# Fitting a minibinder to a mycofactocin system regulator

A protein surface that mixes charged and nonpolar groups poses a double problem: a binder must cover the greasy parts while compensating any charges it takes out of water. The mycofactocin system transcriptional regulator of Actinomycetes presents such a surface, with arginines, aspartates and aromatic rings close together.

The target sequence is: MKTTADSDRATGGGAARPRTGRAKATTAAELERIGLDLFVARGFDAVTVDDIASAAGIGRRTFFRYYASKNDLPWGDFDGLLRGMRENLDAIPEDVPLAAALRQAIIDFNAFPASDMAHHRRRMRVLLESQTLVAHSALRYADWRRVVSDFSASRLALHPDHVLPNVIGRVCLAISLASYEQWLHDEKADLPTLIAAGFKGLGAIFAAHDEEVTRAHEDA

The starting binder, 89 residues long, is: GLEDAIKRALQSPELDDNERFWLSVLLEIVQEDPGNPDLDNEALDLFVHNVEMRKGDGYPVTPIVKKILRAFLPWADAEVAARADALLQ

Modelled complex:
């Protein structure tokens, strides 16, 4: 359930306690929304945990039950999203070619209901445009790439440490991030279309190269 | 007590801003009733929980955090102490 996992599973701090404190409706997802609004309004570095907790009407103790730091907040339940991506990839029939399977799963991973799209734009703007968060993101992106590389290694019958699955993981992430960068600066852009264009464009470039190499060998 | 150990840890120049904030929250908890073992255990459970979350996100447990965990062990109950020992590995 990829499109709802982000909001429903925004307990990114892991083993969260019962959510029956003084703010009985306060959830990890609500803290995320409040925090992101503050980050957009004031800049990521200027917003403190105290600011977020105060805006949410909770204490610092309650905040730390959900998130170890403000850096974790824009990620929501990213581990849950990654588990969903693995499940989606595993469900794609074996007769679907690898590149098509990856494109489908990555488009689905990034699909959100229209009602959530403005919030998701704010999240991605904060994640991609804050230097502090870009530095923090390397480990999360490594986990994302591992989902792709594990699937690719399995489909290609290669050892997990083989270079090709790892290259595929990095290429898929690059397509995704480049697509988001354009999407954030063009309100008319369609993110699935940008992702699909990235796969198509790279596929065409590599197919043309293979044709040149094959032709050269045949002429020899 | 634990309050004094927290105050000493807060003096370390090696703490990042997040670690300072964690320790400041722990200090508030124990200051509600200094010397109360239930509050000491609550503070330590929260601290260990946050370190576990960071480790689960792939961050190393830094030398300063390990030093603080060792300093706090005398006030930890058996369950929190076992979790802290796992982090010290």
């Amino acid at each position: 359930m990829k499109t709802t996992a982000d909001s429903d599973r925004a307990t990114g701090g892991g083993a969260a306690r019962p959510r029956t404190g003084r703010a009985k409706a306060t959830t990890a997802a609500e803290l995320e929304r409040i925090g992101l609004d503050l980050f957009v309004a004031r800049g990521f570095d200027a917003v403190t945990v105290d600011d977020i907790a105060s805006a949410a009407g909770i204490g610092r103790r309650t905040f730390f039950r959900y998130y170890a730091s403000k850096n974790d907040l824009p990620w929501g339940d990213f581990d849950g999203l990654l588990r969903g991506m693995r499940e989606n990839l595993d469900a794609i029939p074996e007769d679907v070619p690898l590149a098509a399977a990856l494109r489908q799963a990555i488009i689905d991973f990034n699909a959100f209901p229209a009602s959530d799209m403005a919030h998701h734009r704010r999240r991605m703007r904060v994640l991609l445009e804050s230097q502090t968060l870009v530095a923090h993101s390397a480990l999360r992106y490594a986990d994302w790439r591992r989902v792709v590389s594990d699937f690719s290694a399995s489909r290609l019958a290669l050892h997990p440490d083989h270079v090709l699955p790892n290259v595929i993981g990095r290429v898929c992430l690059a397509i995704s991030l480049a697509s988001y960068e354009q999407w954030l600066h063009d309100e008319k852009a369609d993110l699935p279309t940008l992702i699909a264009a990235g796969f198509k464009g790279l596929g065409a470039i590599f197919a043309a190269h293979d044709e040149e190499v094959t032709r050269a060998h045949e002429d020899a | 007590g634990l309050e004094d150990a927290i105050k000493r840890a807060l003096q370390s120049p090696e703490l990042d801003d997040n670690e300072r904030f964690w320790l400041s929250v722990l200090l508030e908890i124990v200051q509600e009733d200094p010397g109360n073992p239930d509050l000491d255990n609550e503070a330590l459970d929260l601290f260990v929980h946050n370190v576990e979350m960071r480790k689960g996100d792939g961050y190393p447990v830094t030398p300063i955090v390990k030093k603080i965990l060792r300093a706090f062990l005398p006030w930890a109950d058996a369950e929190v102490a076992a979790r802290a020992d796992a982090l010290l590995q």

Each step makes one or more replacements in the parent sequence, meaning the best design so far. All structures and binding changes described here come from computation rather than experiment.

## The edges of the interface

Step 1 introduces D57I in binder helix 3 and is predicted to stabilize the complex greatly. D57 forms a salt bridge with target R140, but also lies near the target's negative D72 and D79. Isoleucine rests against R140 and carries no charge, so relief from repulsion probably outweighs the lost ion pair. The replacement is kept.

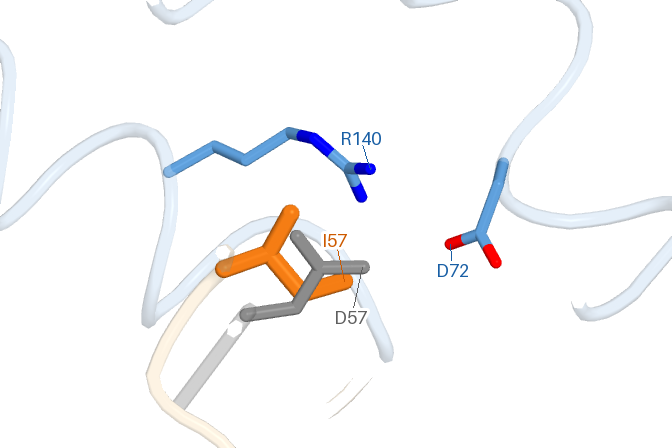
D57I is shown with the old side chain in gray, the new one in orange, and target D72 and R140 in blue. These views use one predicted model apiece and draw its polar contacts as dashes; the text follows the consensus of the predictions, so the two can differ.

In step 2, N18D + L44V comes out ahead in the prediction, and both join the parent sequence. In helix 2, binder residue 18 trades a hydrogen bond to the backbone of target A68 for one to S69, which it already touches. Binder residue 44, in helix 3, makes no lasting target contact in either form. Either replacement could be responsible.

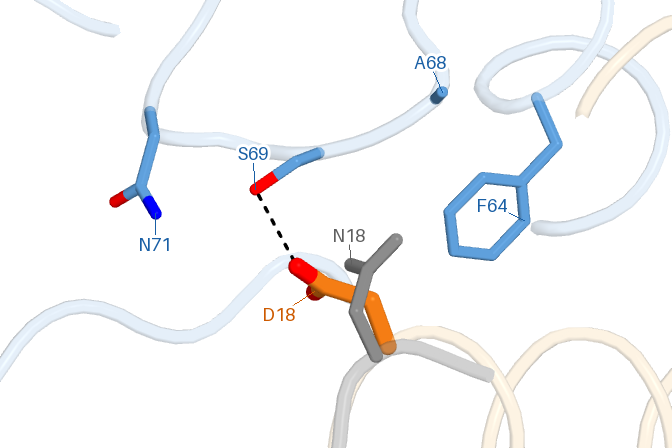
N18D is shown with target F64, A68, S69 and N71.

## Around target F64, R61 and the nearby loop

With N50F + M53Y, step 3 is much less likely to bind, by the model. In the parent's helix 3, N50 grazes target F64 and A68, while M53 lies along Y66, Y67 and A68. The variant cannot be placed reliably on the target. Two rings may crowd this region, though the pair cannot reveal what each contributes.

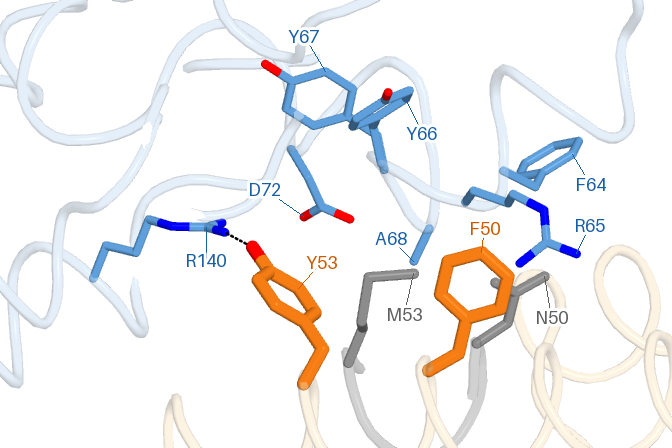
N50F + M53Y is shown with target F64 through A68, D72 and R140.

Step 4 tests M53F alone, which underperforms badly in silico. The ring touches target A68 and D72 but gives up Y66 and Y67, and closer packing of binder N50 against A68 does not compensate. Flexible methionine probably follows this stretch of the target better than a rigid ring can.

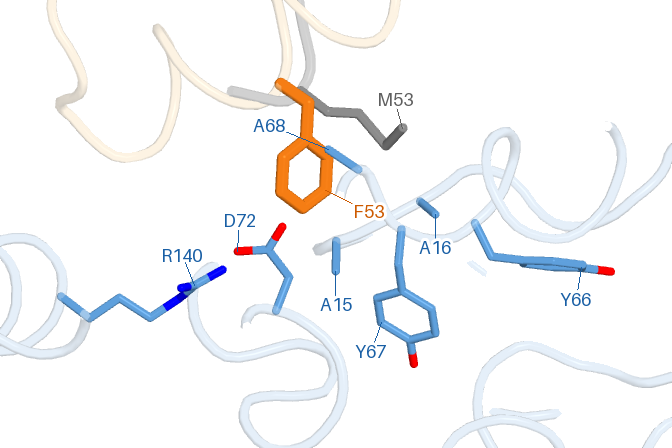
M53F is shown with target residues including Y66, Y67, A68 and D72.

V25W, in step 5, is predicted to be very harmful. From helix 2, V25 nestles against target R60, R61 and F64. Tryptophan yields no dependable bound arrangement, plausibly because its indole is too large for that space.

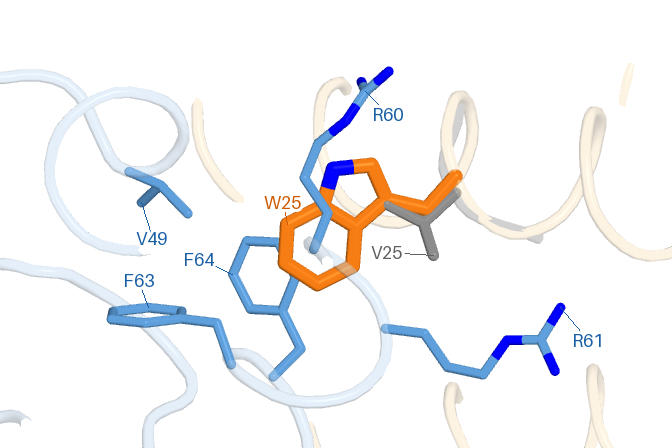
V25W is laid onto the earlier design's pose, with target V49, R60, R61, F63 and F64.

Step 6 reverses two charges with E32R + E42R and comes out far behind in the prediction. Binder E32 in helix 2 and E42 in helix 3 both form salt bridges with target R61. The variant has no trustworthy pose, but arginines here would be expected to turn attraction into repulsion.

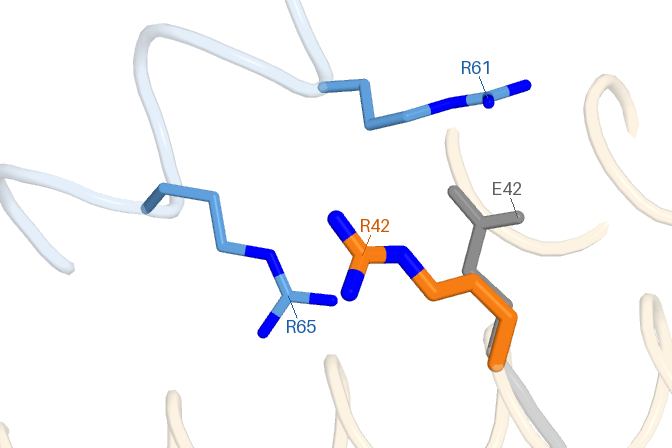
E42R is superimposed on the earlier design's pose, with target R61 and R65.

In step 7, W22Y is predicted to destabilize the complex severely. The helix 2 tryptophan lies against target F64 and A68 and donates a hydrogen bond to the A68 backbone. Tyrosine retains only the F64 contact, although binder R54 now touches A68. The indole seems to combine reach and donor geometry in a way that a phenol cannot.

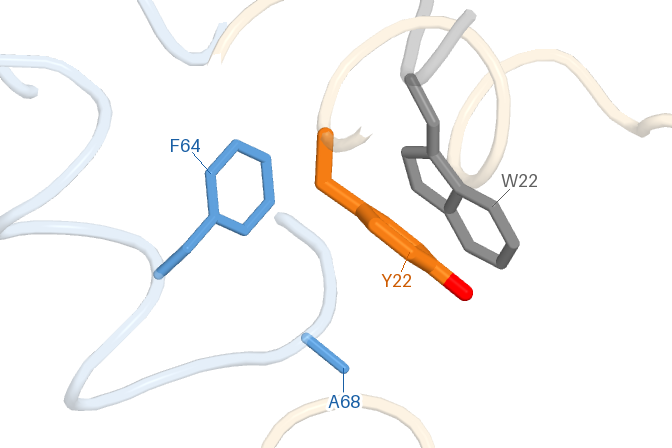
W22Y is shown with target F64 and A68.

Step 8, E42M, underperforms in silico by a wide margin. Glutamate both lies against target R61 and pairs with its charge, whereas methionine only brushes it. Losing packing and attraction together probably accounts for the cost.

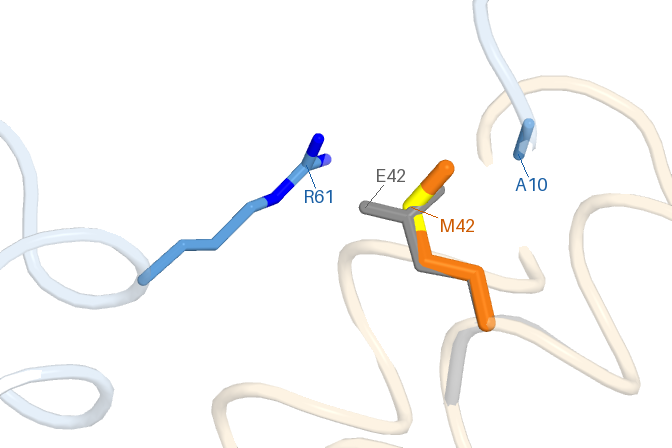
E42M is shown with target A10 and R61, the old binder laid onto the new pose.

## The binder's loop and helix 3

Y59R makes step 9 less likely to bind, by the model. This binder loop position touches target L139 with either side chain, so the contacts leave the result unexplained.

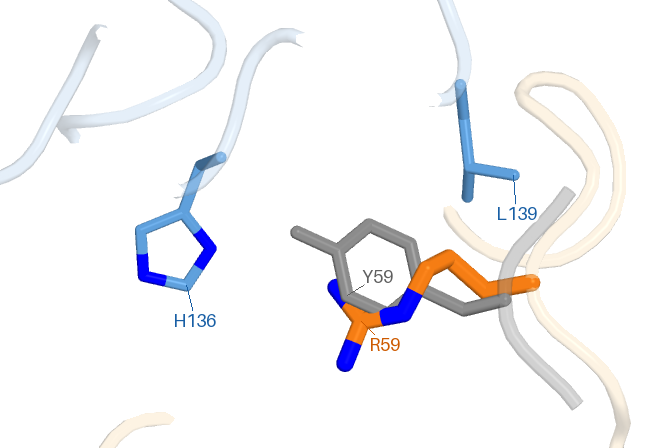
Y59R is shown with target H136 and L139.

Step 10 isolates N50F, which is predicted to be strongly harmful. The light contact of N50 with target F64 and A68 gives way to a complex with no reliable geometry. This replacement alone could therefore explain step 3. A side chain that scarcely reaches the target does not necessarily have room to grow.

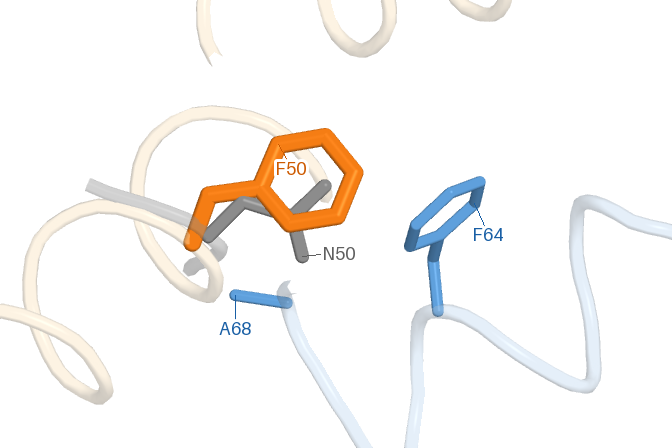
N50F is shown with target F64 and A68.

## The patch around target R60

The parent sequence still dates from step 2 when step 11, F21E, outperforms it in silico and takes its place. Like phenylalanine, the helix 2 glutamate contacts target V49, R60 and F64, but it adds a salt bridge to R60. Binder S24 also gains a hydrogen bond to that arginine. A polar tip on a short carbon chain appears to suit this mixed patch better than a ring.

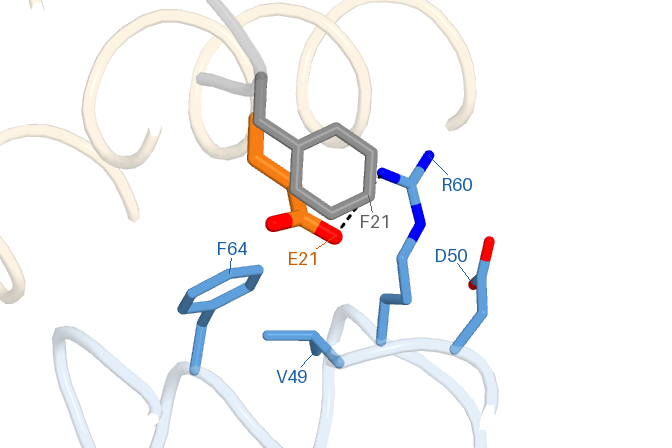
F21E is shown with target V49, D50, R60 and F64.

## Polar contacts along both binder helices

Step 12, I29Q + M53Q, comes out about level in the prediction and is not kept. In helix 2, Q29 preserves isoleucine's contact with target R61 and adds a hydrogen bond. Q53 hydrogen-bonds to the backbone of target Y66 and A68 but packs only against A68, which binder N50 now also meets more closely. Meanwhile, binder E42 loses its salt bridge to R61. Gains and losses may cancel, and that bridge is apparently dispensable in this setting.

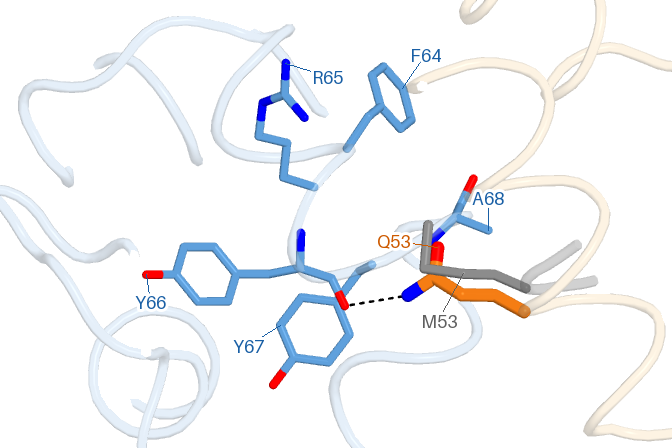
M53Q is shown with target F64, R65, Y66, Y67 and A68.

In step 13, I57R is predicted to be harmless but no improvement, so isoleucine stays. Arginine keeps the contact with target R140 and forms salt bridges to D79 and D143, perhaps offset by repulsion from R140 itself. Since neutral and positive residues fare alike, the gain in step 1 probably comes from removing the negative charge.

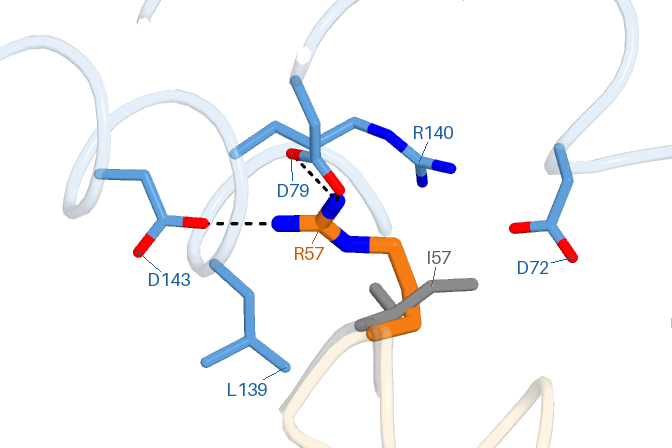
I57R is shown with target D72, D79, L139, R140 and D143.

D18L + E21Q leaves step 14 about as likely to bind, by the model, and is not adopted. L18 touches target S69 without the hydrogen bond, Q21 retains only F64, and binder W22 stops packing against A68. The contacts do not explain why these losses cost so little, but the result cautions against crediting step 11 to its salt bridge alone.

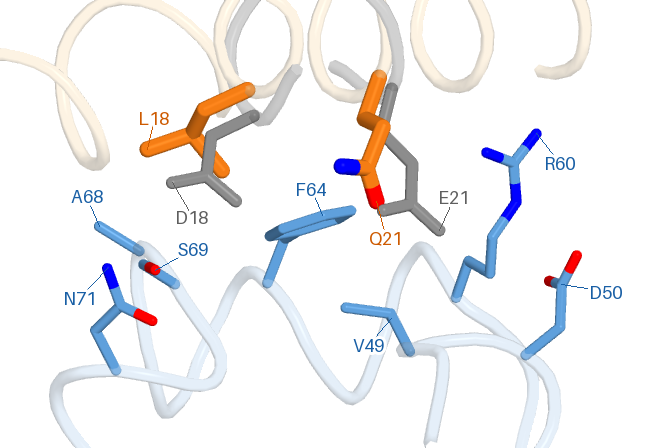
D18L + E21Q is shown with target residues including V49, R60, F64, A68 and S69.

Step 15, D18G, roughly matches the parent sequence in silico, and aspartate remains. Glycine loses both the packing and the hydrogen bond with target S69, which suggests that they contribute little. The source of the gain in step 2 stays unresolved.

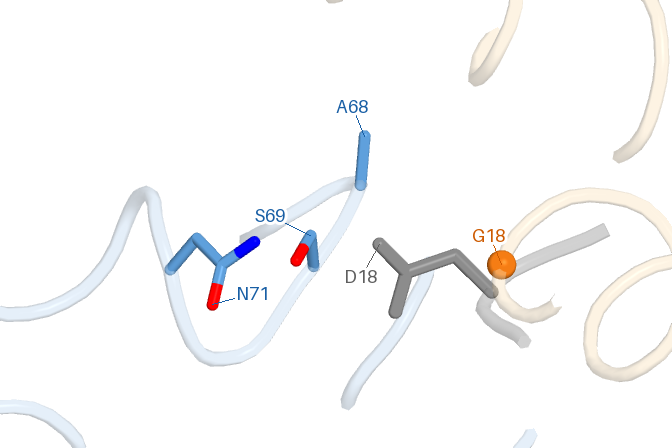
D18G is shown with target A68, S69 and N71.

## The whole interface

The best design is that of step 11, carrying N18D + F21E + L44V + D57I. It comes out far ahead of the start in the prediction, with a confidently modelled interface.

Its sequence is: GLEDAIKRALQSPELDDDEREWLSVLLEIVQEDPGNPDLDNEAVDLFVHNVEMRKGIGYPVTPIVKKILRAFLPWADAEVAARADALLQ

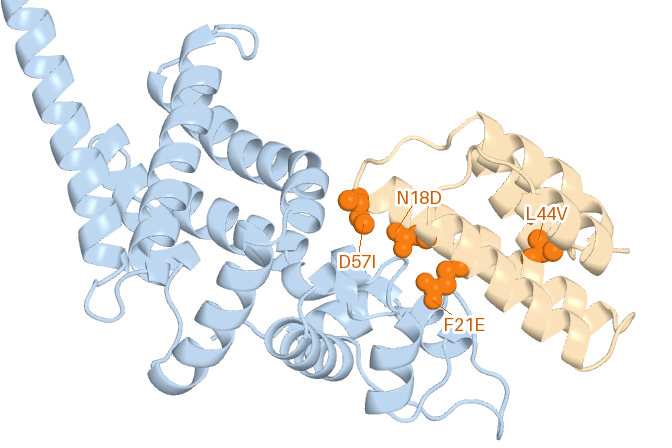
The final complex is shown with the target in pale blue, the binder in pale orange, and side chains that differ from the start as orange spheres.

The predictions favor a closely fitted center on target F64 and the adjoining loop. On the binder, that means tryptophan at 22, compact residues such as V25 and N50, and a flexible chain at 53, where methionine serves and glutamine is tolerated alongside Q29. Around this center, binder E21 and E28 face target R60, while E32 and E42 face R61. Binder position 21 appears to prefer a polar side chain, 57 accepts isoleucine or arginine, 59 does better with tyrosine than arginine, and 18 is permissive.

The same predictions argue against aromatic bulk at binder positions 25, 50 and 53, tyrosine at 22, methionine at 42, paired positive charges facing target R61, and an aspartate at 57 beside the target's own acidic residues.